Editing a minibinder against YwqN

A tyrosine, its broad ring projecting from a helix, marks the binding site on YwqN, a putative bacterial NAD(P)H-dependent FMN-containing oxidoreductase. The starting design, a 69-residue minibinder, lays a strand along a target strand nearby and rests a helix against the adjoining surface.

Target: MPVGEAKPLLDVTLAATDLVFVSPVYWFSAPSPLKTYLDHWSAWLRIPGLNFKEGMAGKRLWVIATSGNREKAQPMLDSYRLCAEFLGMQWQEPLWGKGGAPDAVLADEAALAAAGTFFQAT

Starting design: QDLDDAGVYVIFIDKDGEIIIVRLDDDGLRVELKTDFDADPSLDARLLRLASAATPPDDDPDDDDDPDD

Folding the sequences together gives this model.
């Protein structure tokens, strides 16, 4: 079993009905800390008796993403969707906001409105 | 750790509505504990601000041009 911070992370992952990635786009891809978290899914798949894939099936995956333009986010979002589908998770419509500078998204009125109902869209 | 900081996060919501917010660092394993979803009505706005604050450095291939000084 994982020790230290990895064990609590595994426990909250398996207990959740919903996961939300809060993720900027870096070079059209996941930032390295999030990619590292996803790499742990591979390790967890290999733990005998854990049944990680079965434990993840049916959970909802939501993404809140920012980038300079929406097109830039799509390859990253596609990669998260494929990860979710491989485990049998339910991919949810992502929330995107225009980034670029600290707090720039606060000027994106459409994103702020969508954020107010994001988790209510089930 | 507070939710004002720029960063990469994963949020876990369980069947009872408990919300656990984890800030991921360079090793991706930092736990950051939190709140009942129904008890924190400001969460939506804070999540959006976190996404904005986590924008990568200027050398990202973004459409936006930096103005010359």
């Amino acid at each position: 079993m994982p020790v230290g911070e990895a064990k609590p992370l595994l426990d909250v992952t398996l207990a959740a009905t919903d996961l939300v990635f809060v993720s900027p786009v870096y070079w059209f891809s996941a930032p390295s800390p999030l990619k590292t978290y996803l790499d742990h899914w591979s390790a967890w798949l290999r733990i005998p008796g854990l049944n990680f894939k079965e434990g993840m099936a049916g959970k909802r995956l939501w993404v809140i993403a920012t980038s300079g333009n929406r097109e830039k986010a799509q390859p990253m979002l596609d990669s998260y969707r494929l990860c979710a589908e491989f485990l049998g998770m339910q991919w949810q419509e992502p929330l995107w906001g225009k980034g670029g500078a600290p707090d720039a998204v606060l000027a994106d009125e459409a994103a702020l409105a969508a954020a107010g109902t994001f988790f209510q869209a089930t | 750790q507070d939710l004002d900081d720029a960063g990469v996060y994963v949020i876990f919501i369980d069947k009872d509505g408990e919300i656990i917010i984890v800030r991921l660092d360079d090793d991706g394993l930092r736990v950051e504990l939190k709140t009942d979803f129904d008890a924190d009505p400001s969460l939506d706005a804070r999540l959006l601000r976190l996404a904005s604050a986590a924008t990568p450095p200027d050398d990202d291939p973004d459409d936006d041009d930096d103005p010359d000084d």

All structures and binding effects here come from computation, not measurement. Each step edits the reference, meaning the best design so far. Edited residues always belong to the binder.

Step 1. The edits are G7->D and F12->N. Loop residue G7 grazes target V22, while F12, on the first strand, nestles among target L9, V12, T13, A16, L19 and Y37. Does binding go down? Prediction: yes, sharply, and the reference stays. The variant finds no reliable pose. Small, polar asparagine probably cannot fill the ring's hydrophobic pocket, though D7 may share the blame.

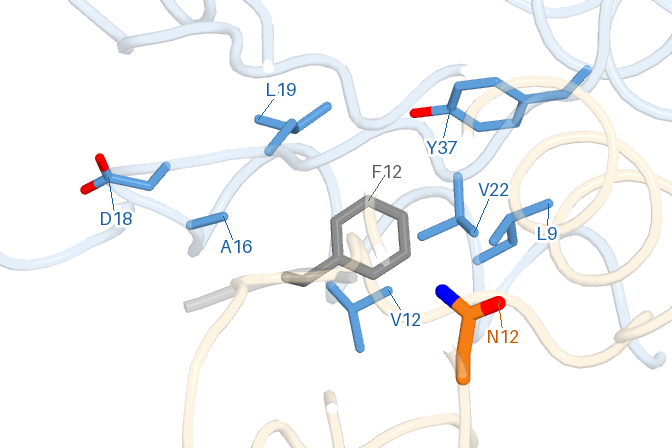
F12->N overlaid on the earlier pose near target L9, L19 and Y37, with the old side chain gray, the new one orange and target residues blue. Only one of the repeated predictions is pictured each time, with dashes for its possible hydrogen bonds; only those that persist from model to model count as bonds in the text.

Step 2. G28->A alters a loop residue with no lasting target contact. R49->I replaces a helix arginine salt-bridged to target D103. How does this variant stack up against the reference? Prediction: roughly level, so neither edit is kept. A28 stays clear and I49 meets target V105, perhaps trading the charge pair for comparable hydrophobic contact.

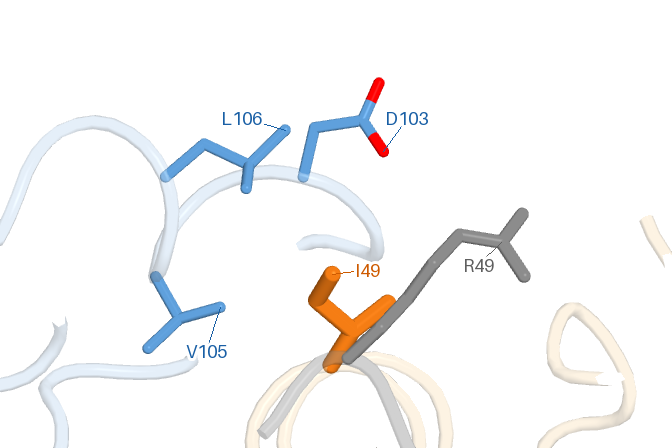
R49->I with target D103, V105 and L106.

Step 3. T55->K changes a loop threonine resting on target G100. Does the variant bind more tightly? Prediction: no, just as tightly, and the reference stands. K55 only brushes target Y26. Binder P61 gains a backbone hydrogen bond to target K72 while binder L48 leaves target A115, so small shifts may cancel.

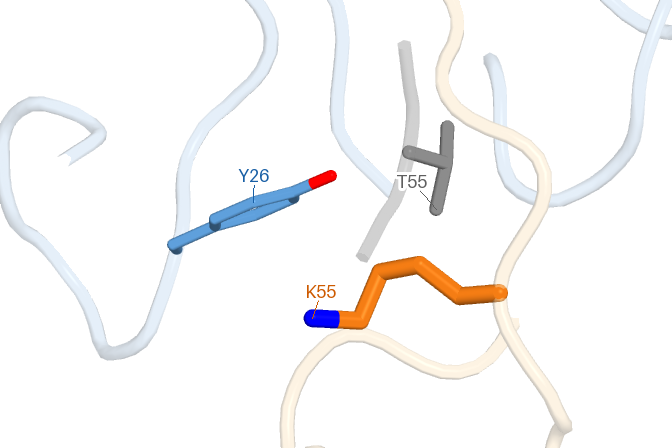
T55->K near target Y26, with the old binder overlaid on the new pose.

Step 4. G28->N revisits the noncontacting glycine, and A51->Y enlarges a loop alanine whose backbone hydrogen-bonds to target T66. Does binding drop? Prediction: no, it stays level, and both edits are set aside. N28 remains free. Y51 lies against target I64 and T66, which may offset losing the hydrogen bond.

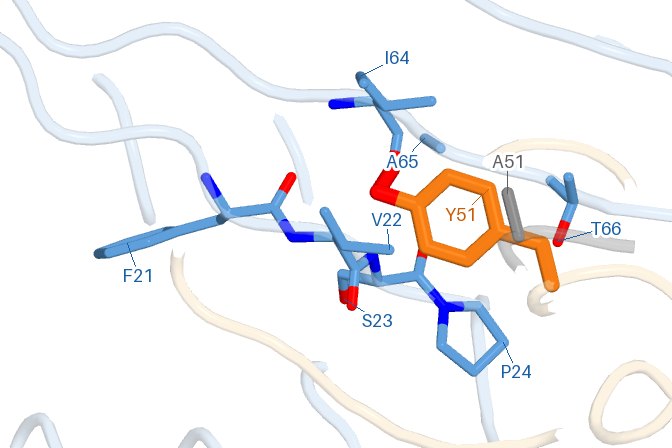
A51->Y with target V22, I64 and T66.

Step 5. I11->V shortens a first-strand residue that pairs with the backbone of target V20 and touches V20 and V22. L29->P changes a third-strand leucine contacting target L9 and H40. Where does the variant stand against the reference? Prediction: ahead, and it becomes the reference. V11 keeps its hold on V20, P29 keeps L9, and binder L47 now reaches target V22. Valine may make room for the helix, but neither edit is tested alone.

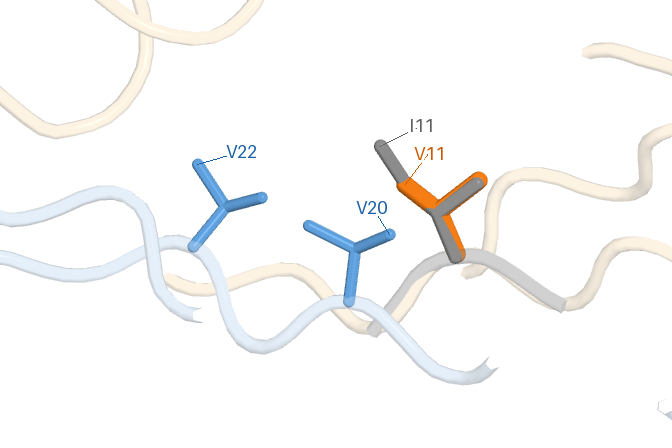
I11->V with target V20 and V22.

Step 6. Y9->M replaces a first-strand residue that lies against target V22 and pairs with its backbone. L24->V shortens a second-strand leucine touching target P33 and L34. Is binding tighter? Prediction: no, looser, so the edits are dropped. M9 preserves the V22 contacts, but V24 reaches only P33. Losing L34 is a plausible cause, though removing the tyrosine ring could also matter.

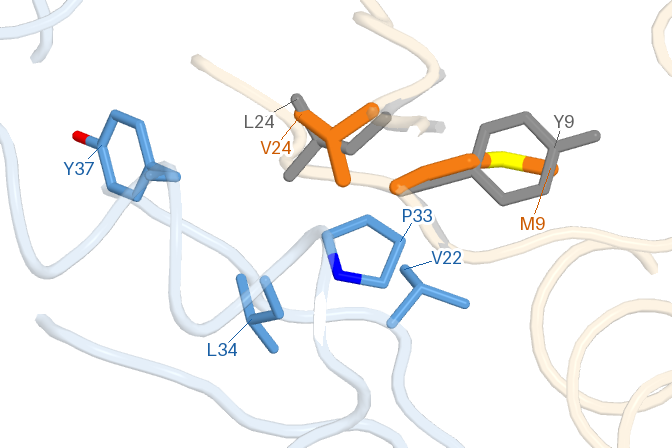
Y9->M and L24->V with target V22, P33, L34 and Y37.

Step 7. D40->L and D44->V replace helix aspartates. D40 has no stable target contact; D44 sits against target A115, F118 and F119 and hydrogen-bonds to the F118 backbone. Does binding go down? Prediction: no, it goes up, giving a new reference. L40 reaches F119, and V44 keeps the packing without the hydrogen bond. This aromatic patch probably prefers hydrophobic neighbours to charges that are costly to strip of water, though the edits' separate shares are unknown.

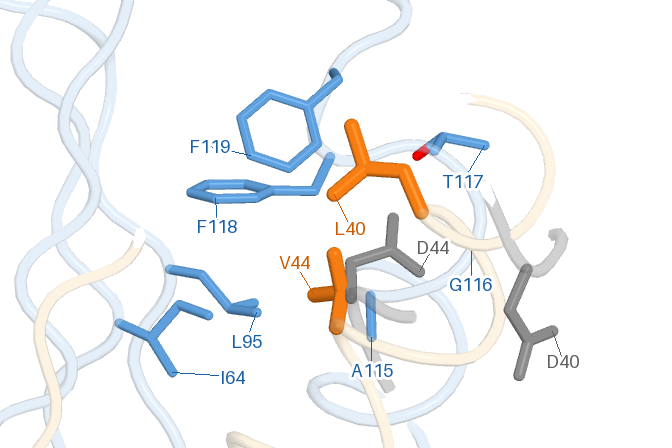
D40->L and D44->V with target A115, F118 and F119.

Step 8. K34->Y changes a third-strand residue clear of the target, and A45->G trims a helix alanine that skims target A115. How does the variant compare? Prediction: about even, leaving the reference unchanged. Y34 finds no partner and G45 still skims A115, suggesting that both positions are peripheral.

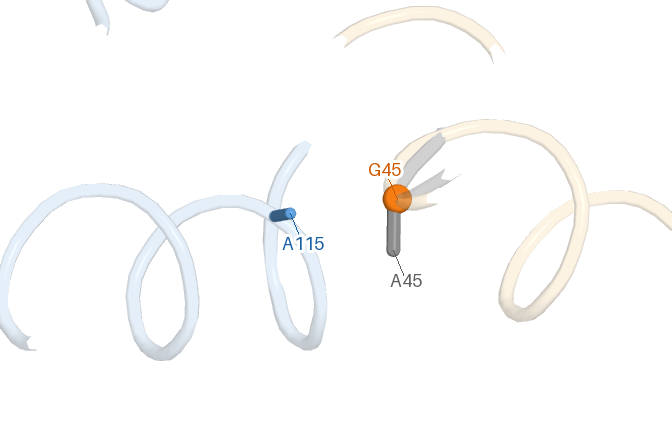
A45->G with target A115.

Step 9. A53->P alters a loop alanine without a regular target partner. Does the variant bind more tightly? Prediction: yes, and it takes over as the reference. P53 settles against target P24 and Y26, the pose shifts, and binder L47 and L48 regain target I64 and L95, respectively. Proline likely stiffens the loop while offering its ring to the target's rings.

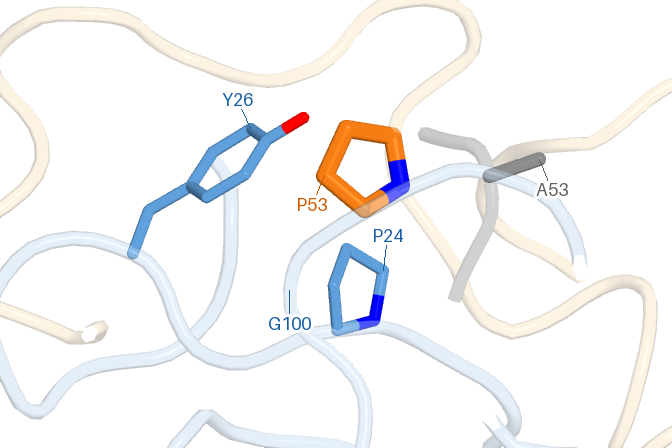
A53->P with target P24, Y26 and G100, the old binder overlaid on the new pose.

Step 10. D25->E lengthens a loop residue grazing target P33. A51->Q replaces the alanine that now touches target V22 and S23 and bonds to T66 through its backbone. Does binding fall? Prediction: yes, and the reference holds. E25 still grazes P33. Q51 hydrogen-bonds to target I64 and T66, but binder P53 loses target P24 and Y26. Glutamine may gain its bonds by displacing the proline, although E25 cannot be ruled out.

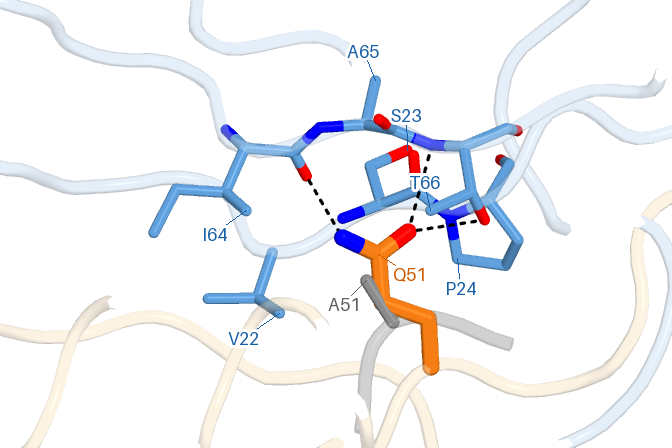
A51->Q with target V22, P24, I64 and T66.

Step 11. V8->P changes a first-strand valine contacting target S23, P31 and L34. How does it stack up against the reference? Prediction: behind, so valine stays. P8 exchanges S23 for target P33, which alone hardly explains the result. Proline's constrained backbone may suit the start of this strand poorly.

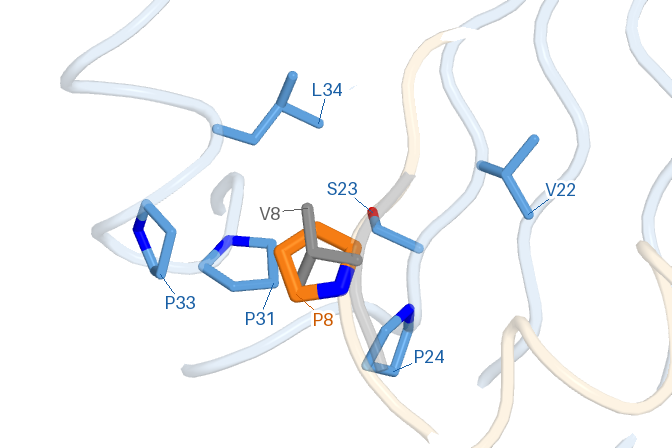
V8->P with target S23, P31, P33 and L34.

Step 12. E18->N changes a noncontacting second-strand residue, and A45->T enlarges the alanine beside target A115. Is the binding tighter? Prediction: no, much the same, and neither is adopted. N18 stays clear and T45 merely brushes target L112 and A115, probably too lightly to matter.

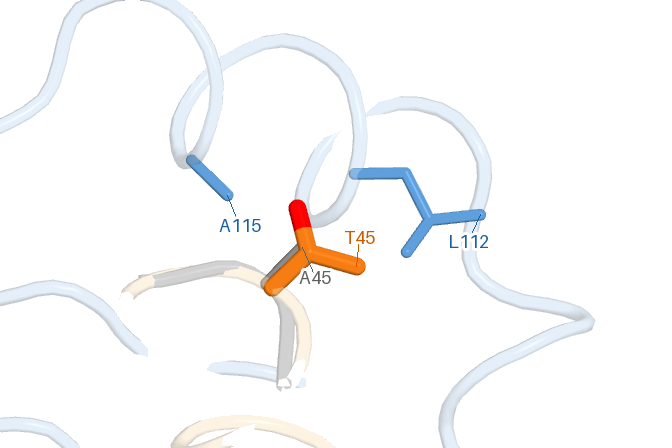
A45->T with target L112 and A115.

Step 13. D4->K and D25->T replace loop aspartates, the first free of the target and the second grazing target P33. Does binding decline? Prediction: no, it holds level, and the reference remains. K4 finds no partner and T25 still grazes P33, so these charges seem to contribute little.

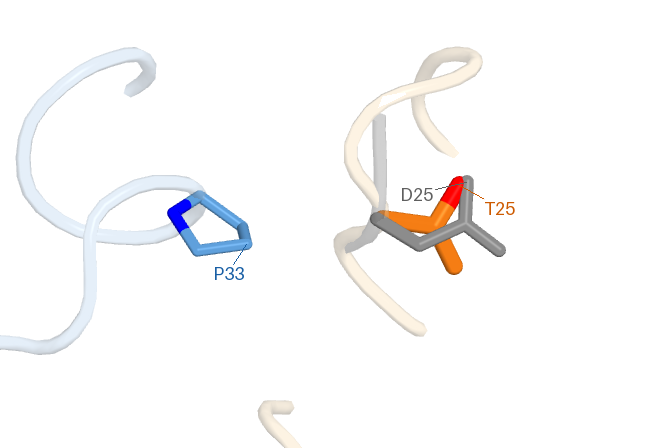
D25->T with target P33.

Step 14. V8->P, at the valine touching target S23, P31 and L34, comes with D26->K, in a loop skimming target S32 and P33. Where does this variant land? Prediction: behind the reference, so it is discarded. K26 only skims P33. P8 keeps valine's partners and adds P33, which again points to backbone geometry as the likely cost.

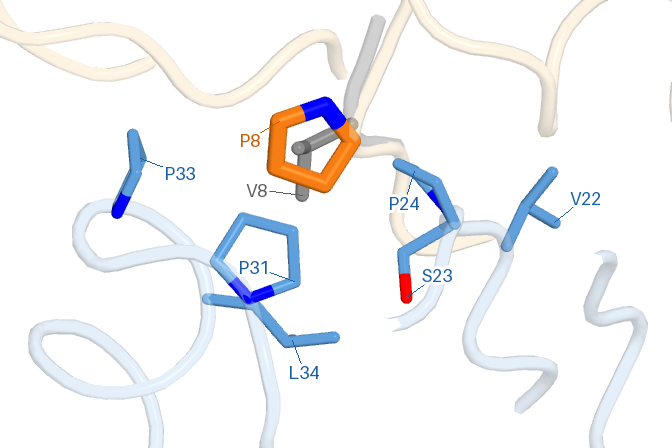
V8->P with target S23, P31, P33 and L34.

Step 15. D5->K reverses a noncontacting loop charge, alongside A45->T at the alanine skimming target A115. Does the variant bind more tightly? Prediction: no, about as tightly, and the reference stays. K5 engages nothing and T45 brushes target L112 and A115, consistent with both lying outside the interface core.

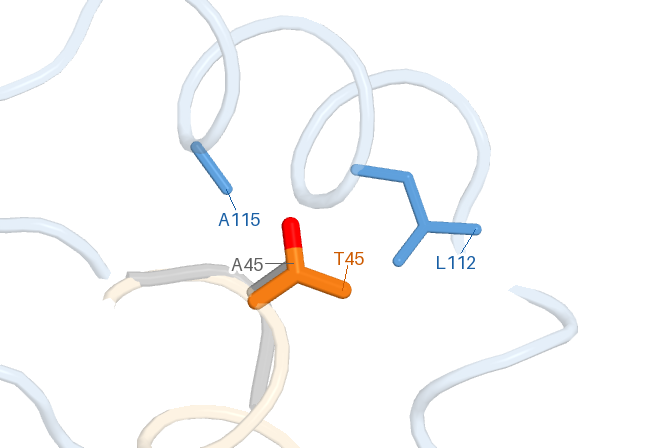
A45->T with target L112 and A115.

Step 16. L48->M replaces a helix leucine set among target I64, L95, V105 and A111. A51->G removes the methyl group touching target V22 and S23, where the backbone bonds to target T66. Does binding go down? Prediction: yes, so neither edit is kept. M48 adds target L112, but G51 loses the hydrogen bond and only grazes its neighbours. Glycine may loosen the loop, though flexible methionine could also carry a cost.

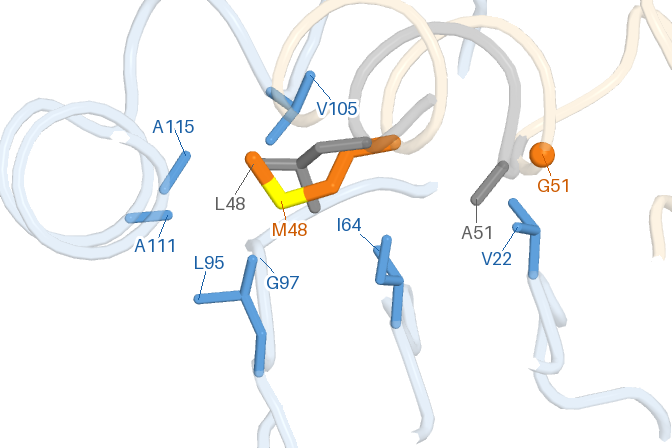
L48->M and A51->G with target V22, I64, L95 and V105.

The best design is the one from step 9, carrying I11->V, L29->P, D40->L, D44->V and A53->P. It is predicted to bind far better than the start, with a confidently modelled interface.

Final design: QDLDDAGVYVVFIDKDGEIIIVRLDDDGPRVELKTDFDALPSLVARLLRLASPATPPDDDPDDDDDPDD

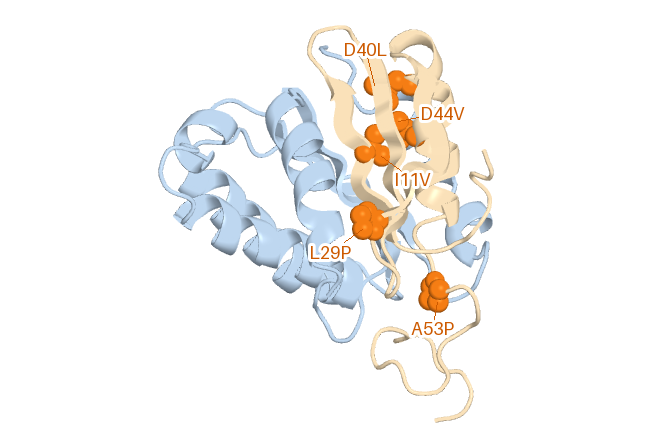
The final complex, with the target pale blue, the binder pale orange and side chains that differ from the start as orange spheres.

The predictions favor a binder strand whose Y9, V11 and I13 pair with the target backbone between T17 and V22, with a large hydrophobic side chain, F12, in the pocket by target Y37. Binder V8 and L24 cover target L34, and P29 touches target L9. On the binder helix, they favor nonpolar L40 and V44 against target F119, with L47 and L48 by target I64. In the following loop, compact A51 lies by target T66 and rigid P53 meets target P24 and Y26.

Binder positions 4, 5, 18, 28, 34, 45 and 55 appear tolerant, and the R49 salt bridge seems replaceable. The predictions argue against proline at 8 and, less certainly because the edits come in pairs, against a small polar residue at 12, a shorter one at 24, aspartates at 40 and 44, and glycine or glutamine at 51.